Interviewer: The target is a DUF86 domain-containing protein from Aquirufa: MKTSTPSSKERIEHILLAINKIQQYTADHTLQTFLNDPKTVEACLFNFTIIGEASLLIDKSLLEKIEYPWYKVKAFRNFILHEYHAIKMDVIWDTTVVVIPELKLVILALKSL

The starting antibody Fv is: VH: EVKLEESGGGLVQPGGSMKLSCAASGFSFGILRLDWVRQSPEKGLEWVAEIYLFTRSGAIHYAESVKGRFTVSRDDSKSSVYLQMNSLRAEDTGIYYCSGNLFAYWGQGTLVTVSA VL: QVVLTQSPGIMSASPGEKVTITCSASSSVESMYWFQQKPGTSPKLWIYSTSNLESGVPARFRGSGSGTSYSLTISRMEAEDAATYYCQQNYNYPRTFGGGTKLEIK

This is the structural model for those sequences.
């Protein structure tokens, strides 16, 4: 039974949860072990799609209160869904290690608004 | 298809300045990370700098040989990254490439010659 | 910084010959990247994350290794494989390249 669509605040929580899952799943990995664990790679890819999808559905006026390259977040989700055959695991790892920590801070700032 | 184009190279005297541009086009999934790499007959391929484009402030790192003299910046509205080069030295001479996403994409390069 | 030493610096191979190019790192890295460059062109990513062939790279190429020792192998040399090959590490700052191996066809 349907009740309602998620609010922007609920979607921010969905993004934060997805970020926390990516960090949890990779916490005990190195690049080498990550490359050899396709289940973990796929779990991370799924959570990246949640981040992108939820960000598309947050009120634009709210997203614009924090300067961030939101269009790249959307582009990455589209790439995962439509060009999955071209996904390189080392790029996913690099994104996880470098980008996810800053995105987490940005999402926490959005949450406090 | 992603395409990278460098521009801004040329002849400059030691101590001079020059700004290189790297324009990106063909966004099937975007450029997440961009690196500047230079090449000379004497030193071969040499990493110069990198910037992560998904970050607000840019996670930027420099080779020790250029730190303090070179600055990377970005203009997202033009899909461009810049390399400002100051206090240029003869050893900075070479072909400068921009390269994207762990070196999967390369521009054609722009020649920088530092000579008195 | 991690110094990458390629061996040999220059080599020749006849068509059909097996070719092995090595890359030794001064400290352990997690993976190695390989690039092909022909005169007058930009480097091209050839092998990423040690053993993965970039799209369009012939199946006769193979990458392998771990820790401080990595190699690029061509099972059967073809004339089009004549080029300079570079190894490169992305594990530590600064990112570093090997000195290159010039591969010539006999």
């Amino acid at each position: 039974m349907k009740t309602s669509t998620p609010s922007s605040k609920e979607r921010i929580e969905h993004i934060l949860l997805a970020i926390n899952k990516i960090q949890q799943y990779t916490a005990d990995h190195t690049l080498q072990t990550f490359l050899n664990d396709p289940k973990t790679v796929e779990a991370c890819l799924f959570n990246f799609t949640i981040i992108g999808e939820a960000s598309l559905l947050i009120d634009k006026s709210l997203l614009e209160k924090i300067e961030y390259p939101w269009y790249k977040v959307k582009a990455f989700r589209n790439f995962i869904l439509h060009e999955y055959h071209a996904i390189k695991m080392d790029v996913i790892w690099d994104t996880t290690v470098v980008v996810i920590p800053e995105l987490k801070l940005v999402i926490l700032a959005l949450k406090s608004l | 298809e992603v395409k990278l184009e460098e521009s801004g190279g040329g002849l400059v005297q030691p101590g001079g300045s020059m700004k290189l541009s790297c324009a990106a086009s063909g966004f099937s999934f975007g450029i997440l990370r961009l690196d500047w790499v230079r090449q000379s007959p004497e030193k071969g391929l040499e990493w110069v700098a990198e910037i992560y484009l998904f970050t607000r402030s840019g996670a930027i790192h420099y080779a020790e040989s250029v730190k303090g003299r070179f600055t990377v910046s970005r203009d997202d509205s033009k899909s461009s990254v810049y390399l400002q080069m100051n206090s240029l030295r003869a050893e900075d001479t070479g072909i400068y490439y921009c390269s994207g996403n762990l070196f999967a994409y390369w521009g054609q390069g722009t020649l920088v010659t530092v000579s008195a | 910084q991690v110094v990458l030493t390629q061996s040999p610096g220059i080599m020749s191979a006849s068509p059909g010959e097996k070719v092995t190019i090595t890359c030794s790192a001064s400290s352990s890295v997690e993976s190695m990247y390989w690039f092909q460059q022909k005169p007058g062109t930009s480097p091209k990513l050839w092998i990423y994350s040690t053993s993965n062939l970039e799209s369009g790279v012939p199946a006769r190429f193979r990458g392998s290794g771990s820790g401080t020792s990595y190699s690029l192998t061509i099972s059967r040399m073809e004339a089009e494989d004549a080029a300079t090959y570079y190894c490169q590490q992305n594990y530590n700052y600064p990112r570093t390249f090997g000195g290159g191996t010039k591969l010539e066809i006999k």

Designer: However plausible, the structures and binding effects here are computed predictions, not measurements.

Interviewer: Numbering each chain sequentially, the first round changes heavy-chain tyrosine 52 to tryptophan. The tyrosine hydrogen-bonds to target Asp94 and rests against it and Val98. Is binding worse or better?

Designer: Far worse, by prediction. The antibody can no longer be placed reliably on the target. Tryptophan is larger and lacks the hydroxyl, so it probably cannot reproduce the bond to target Asp94.

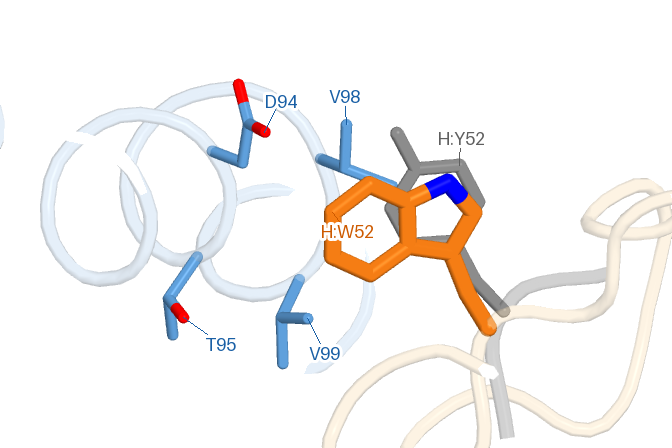
Heavy-chain tyrosine 52 to tryptophan, with the old side chain gray, the new one orange, and target Asp94, Thr95, Val98 and Val99 blue. Only one of the repeated predictions is pictured each time, with dashes for its possible hydrogen bonds; the text counts only contacts that most of the models share.

Interviewer: Heavy-chain Leu53 only grazes target Pro69 and Lys72. Does changing leucine 53 to tyrosine hurt binding?

Designer: Yes, predicted binding suffers badly, and no dependable complex emerges. The leucine's faint contacts don't explain that, though it may help shape its loop, CDR-H2.

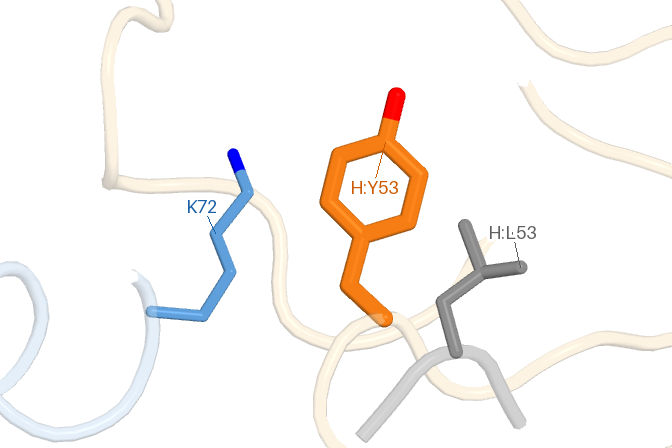
Heavy-chain leucine 53 to tyrosine, beside target Lys72.

Interviewer: In CDR-H1, heavy-chain Leu32 just brushes target Phe76, Val91 and Thr95. Should leucine 32 to phenylalanine be avoided?

Designer: No, it boosts predicted binding and enters the working design. The ring lies against target Lys72, Ala75, Phe76 and Phe79. It likely fills space along this largely hydrophobic helix face that leucine left open.

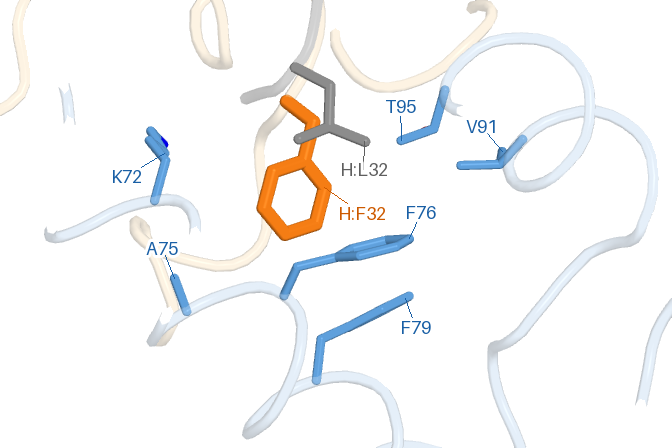
Heavy-chain leucine 32 to phenylalanine, among target Lys72, Ala75, Phe76, Phe79, Val91 and Thr95.

Interviewer: Back at the residue skimming target Pro69 and Lys72, how would you sort heavy-chain leucine 53 to aspartate: stronger binder, weaker binder or no change?

Designer: A much weaker binder, as modelled, with no trustworthy placement. Since both a large aromatic and a small acid fail here, the loop may depend on leucine's shape and hydrophobicity. Leucine stays.

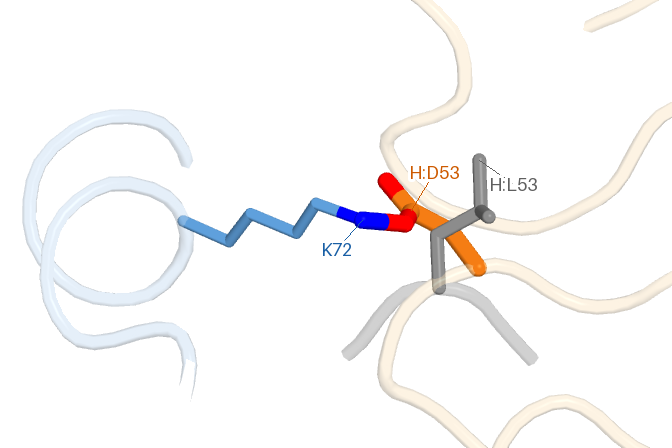
Heavy-chain leucine 53 to aspartate, beside target Lys72.

Interviewer: Light-chain Glu30, in CDR-L1, hydrogen-bonds to the backbone of target Leu31 and Gln32 and leans on Leu31. Is binding worse or better with glutamate 30 to asparagine?

Designer: Neither; the prediction is about the same, so glutamate remains. Asparagine still touches target Leu31, and its own backbone bonds to Gln32. The negative charge seems dispensable.

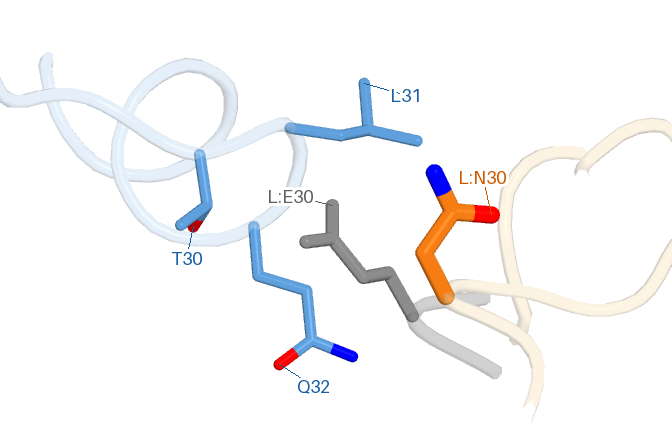
Light-chain glutamate 30 to asparagine, near target Thr30, Leu31 and Gln32.

Interviewer: Heavy-chain tyrosine 52 to phenylalanine removes the hydroxyl from the ring that meets target Asp94 and Val98. Does that hurt?

Designer: Yes, computed binding falls sharply, and the docking becomes uncertain. Together with the tryptophan result, this suggests that an aromatic ring alone is insufficient and that the hydroxyl's bond to target Asp94 matters.

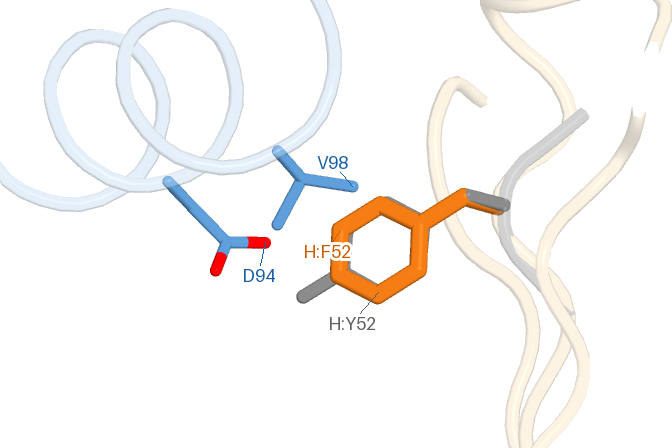
Heavy-chain tyrosine 52 to phenylalanine, overlaid on the earlier design's pose, with target Asp94 and Val98.

Interviewer: In the working design, heavy-chain Phe29 of CDR-H1 sits against target Tyr71. Should phenylalanine 29 to serine be avoided?

Designer: No, binding is predicted to improve, and the edit is kept. Serine still touches target Tyr71 and adds a backbone hydrogen bond to Lys72, while heavy-chain Phe27 reaches target Asn78. In exchange, heavy-chain Thr55 leaves target Glu102, and light-chain Glu30 leaves target Leu31. The smaller side chain may let the loop settle closer to the helix.

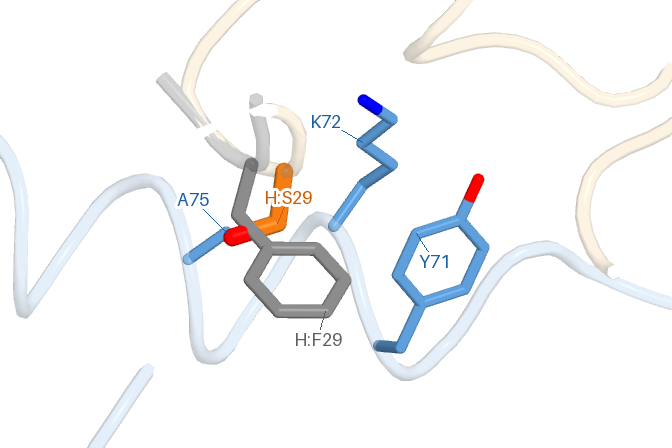
Heavy-chain phenylalanine 29 to serine, near target Tyr71, Lys72 and Ala75.

Interviewer: Heavy-chain Phe54, in CDR-H2, nestles among target Lys72, Val73, Phe76, Thr95 and Val99. Does phenylalanine 54 to tyrosine give a stronger binder, a weaker one or no change?

Designer: A far weaker one, by prediction. Tyrosine hydrogen-bonds to the backbone of target Lys72, and its own backbone bonds to target Tyr68, but it loses Val73 and Thr95. Heavy-chain Ser29 loses its bond to target Lys72, and heavy-chain Phe32 trades target Lys72 and Ala75 for Val91. Fitting a hydroxyl into this mostly nonpolar pocket apparently costs more than the new bonds repay.

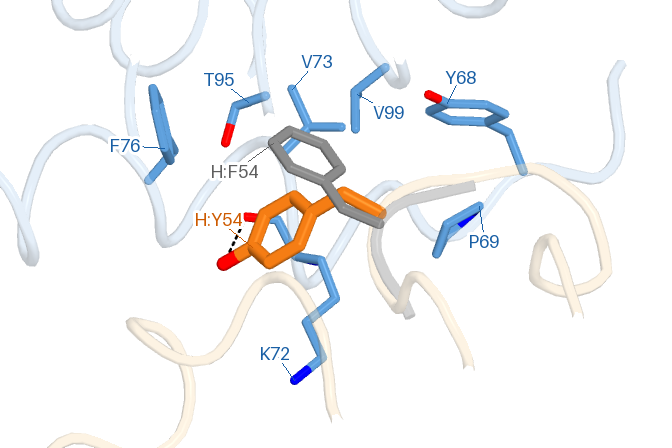
Heavy-chain phenylalanine 54 to tyrosine, among target Tyr68, Lys72, Val73, Phe76, Thr95 and Val99.

Interviewer: In that same pocket, is binding worse or better with heavy-chain phenylalanine 54 to aspartate?

Designer: Predicted binding is far worse, with no convincing arrangement of the complex. Aspartate removes the ring and would bury a charge. Both replacements point to a pocket that prefers a wholly nonpolar side chain, and phenylalanine stays.

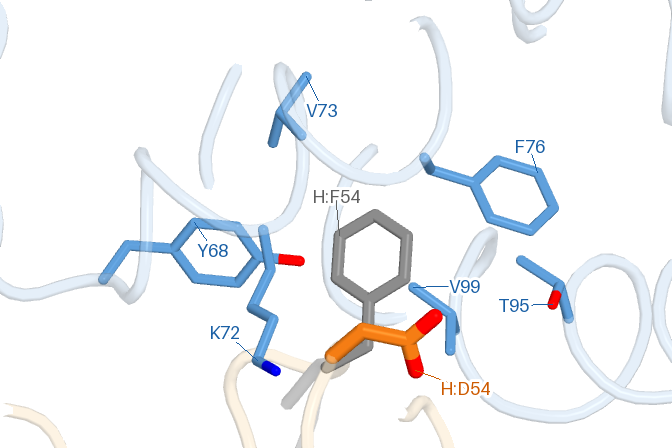
Heavy-chain phenylalanine 54 to aspartate, overlaid on the earlier design's pose, with target Lys72, Val73, Phe76, Thr95 and Val99.

Interviewer: Light-chain Ser49, in CDR-L2, hydrogen-bonds to target Asp90. Does serine 49 to arginine hurt binding?

Designer: Yes, severely in the prediction, which leaves the antibody's position unresolved. Arginine could in principle pair with that aspartate, but it may simply be too long for the space serine occupies.

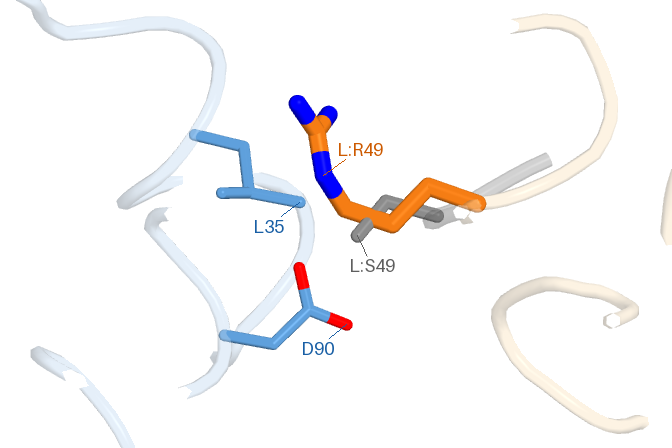
Light-chain serine 49 to arginine, near target Leu35 and Asp90.

Interviewer: Heavy-chain Ser29 touches target Tyr71 and bonds through its backbone to target Lys72. Should serine 29 to glycine be avoided?

Designer: Yes, modelled binding drops steeply. Glycine makes no lasting contact, the antibody shifts, and heavy-chain Phe27 loses target Asn78. Serine may be a useful middle ground, less bulky than phenylalanine and less flexible than glycine.

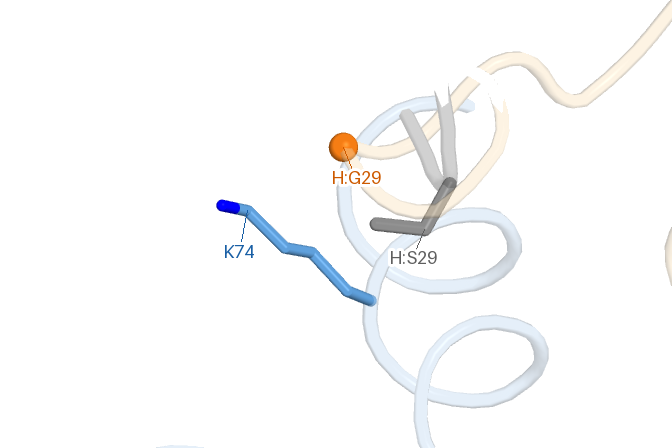
Heavy-chain serine 29 to glycine, with the old binder overlaid on the new pose, near target Lys74.

Interviewer: Heavy-chain Leu102, in CDR-H3, presses against target Asp90, Val91 and Asp94. Where does leucine 102 to serine belong: stronger, weaker or no change?

Designer: Weaker, as computed, though less drastically than the earlier losses. Serine hydrogen-bonds to target Asp90 but gives up leucine's packing, and heavy-chain Phe27 loses target Asn78. The polar bond probably cannot replace that nonpolar coverage, so leucine is retained.

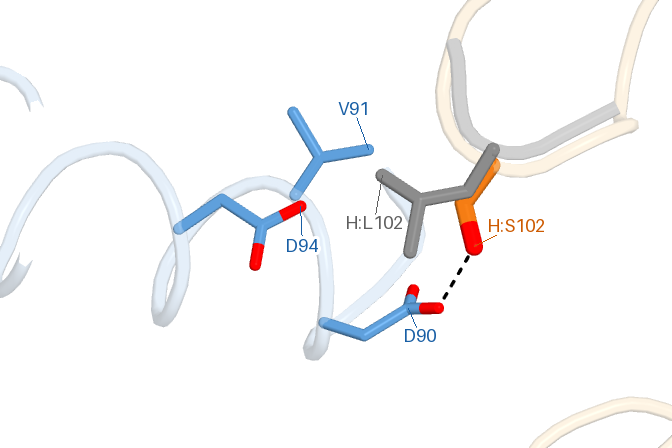
Heavy-chain leucine 102 to serine, beside target Asp90, Val91 and Asp94.

Interviewer: Heavy-chain Phe27, in CDR-H1, lies against target Asn78, Phe79 and Glu83. Is binding worse or better with phenylalanine 27 to serine?

Designer: Neither; predicted binding is essentially unchanged, and the working design keeps phenylalanine. Serine has no persistent contact, while light-chain Glu30 regains its bond to the backbone of target Leu31. Either the ring contributes little or that gain offsets its loss.

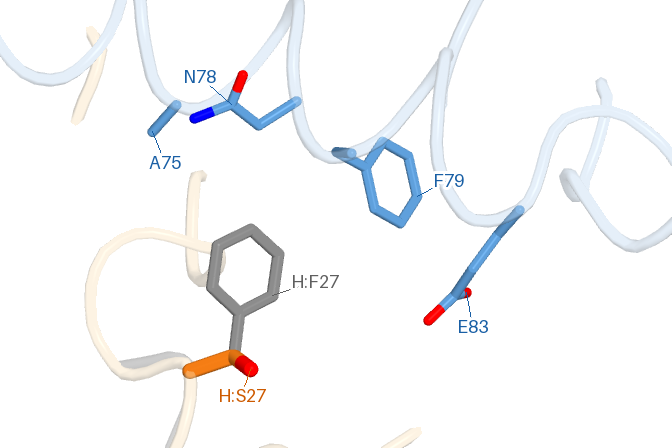
Heavy-chain phenylalanine 27 to serine, near target Ala75, Asn78, Phe79 and Glu83.

Interviewer: Heavy-chain Arg33, also in CDR-H1, forms a salt bridge with target Asp94. Does arginine 33 to asparagine hurt?

Designer: Yes, the predicted loss is large. Asparagine scarcely reaches target Asp94. Heavy-chain Phe27 also parts from target Asn78 and Phe79, and heavy-chain Ser29 loses its bond to target Lys72. Arginine's length and charge likely anchor the whole loop.

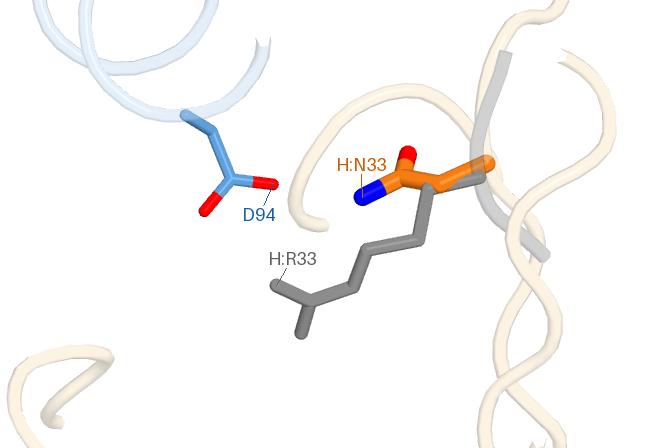
Heavy-chain arginine 33 to asparagine, beside target Asp94.

Interviewer: Heavy-chain Gly30, in the same loop, has no consistent contact with the target. Should glycine 30 to glutamate be avoided?

Designer: No, it strengthens predicted binding and joins the working design. Glutamate stretches along target Ala75, Asn78, Phe79 and His82, hydrogen-bonding to the histidine. Heavy-chain Phe27 trades target Asn78 and Phe79 for His82, and light-chain Ser49 loses its bond to target Asp90. The gain plausibly comes from glutamate's carbon stem covering the helix while its tip finds a polar partner.

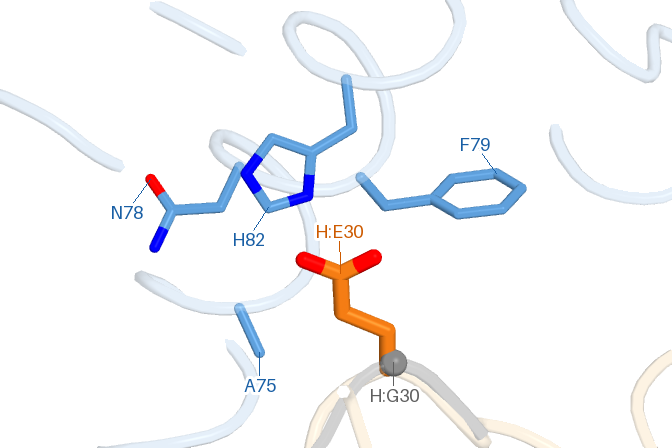
Heavy-chain glycine 30 to glutamate, along target Ala75, Asn78, Phe79 and His82.

Interviewer: Which design comes out best overall?

Designer: The one with three heavy-chain edits, all in CDR-H1: leucine 32 to phenylalanine, phenylalanine 29 to serine and glycine 30 to glutamate. It is predicted to bind far better than the start, with a confidently modelled interface.

Its sequence is: VH: EVKLEESGGGLVQPGGSMKLSCAASGFSSEIFRLDWVRQSPEKGLEWVAEIYLFTRSGAIHYAESVKGRFTVSRDDSKSSVYLQMNSLRAEDTGIYYCSGNLFAYWGQGTLVTVSA VL: QVVLTQSPGIMSASPGEKVTITCSASSSVESMYWFQQKPGTSPKLWIYSTSNLESGVPARFRGSGSGTSYSLTISRMEAEDAATYYCQQNYNYPRTFGGGTKLEIK

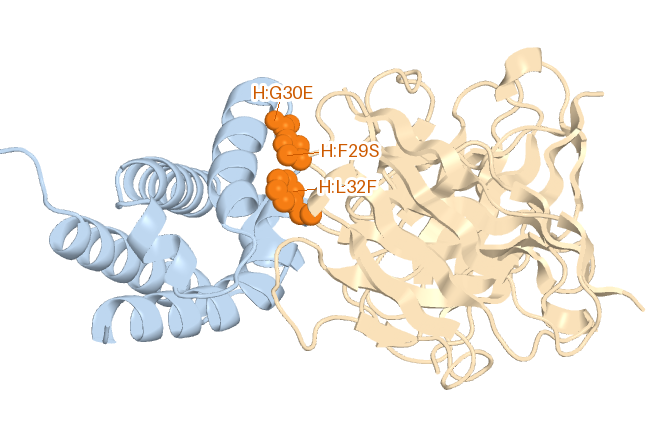
The whole final complex, with the target pale blue, the binder pale orange, and side chains that differ from the start as orange spheres.

Interviewer: What does this target want from a binder?

Designer: The predictions favor nonpolar rings at heavy-chain positions 32 and 54, both against target Phe76. They favor meeting target Asp94 with the charge of heavy-chain Arg33 and the hydroxyl of heavy-chain Tyr52, with heavy-chain Leu102 packed alongside. Along the target helix from Tyr71 to His82, they prefer a small serine at heavy-chain 29 and a long, polar-tipped glutamate at heavy-chain 30. Heavy-chain Leu53 seems important despite its slight contact, whereas heavy-chain 27 and light-chain 30 each tolerate the replacement tried. Light-chain Tyr33, Tyr48 and Glu54 cover the patch at target Lys88 and Asp90, though no edit tests them.

The predictions argue against polar groups at heavy-chain 54, glycine at heavy-chain 29, tyrosine or aspartate at heavy-chain 53, a bulky arginine at light-chain 49, and giving up the bonds or packing around target Asp94. Where a new hydrogen bond comes at the price of a side chain's hydrophobic packing, they favor keeping the packing.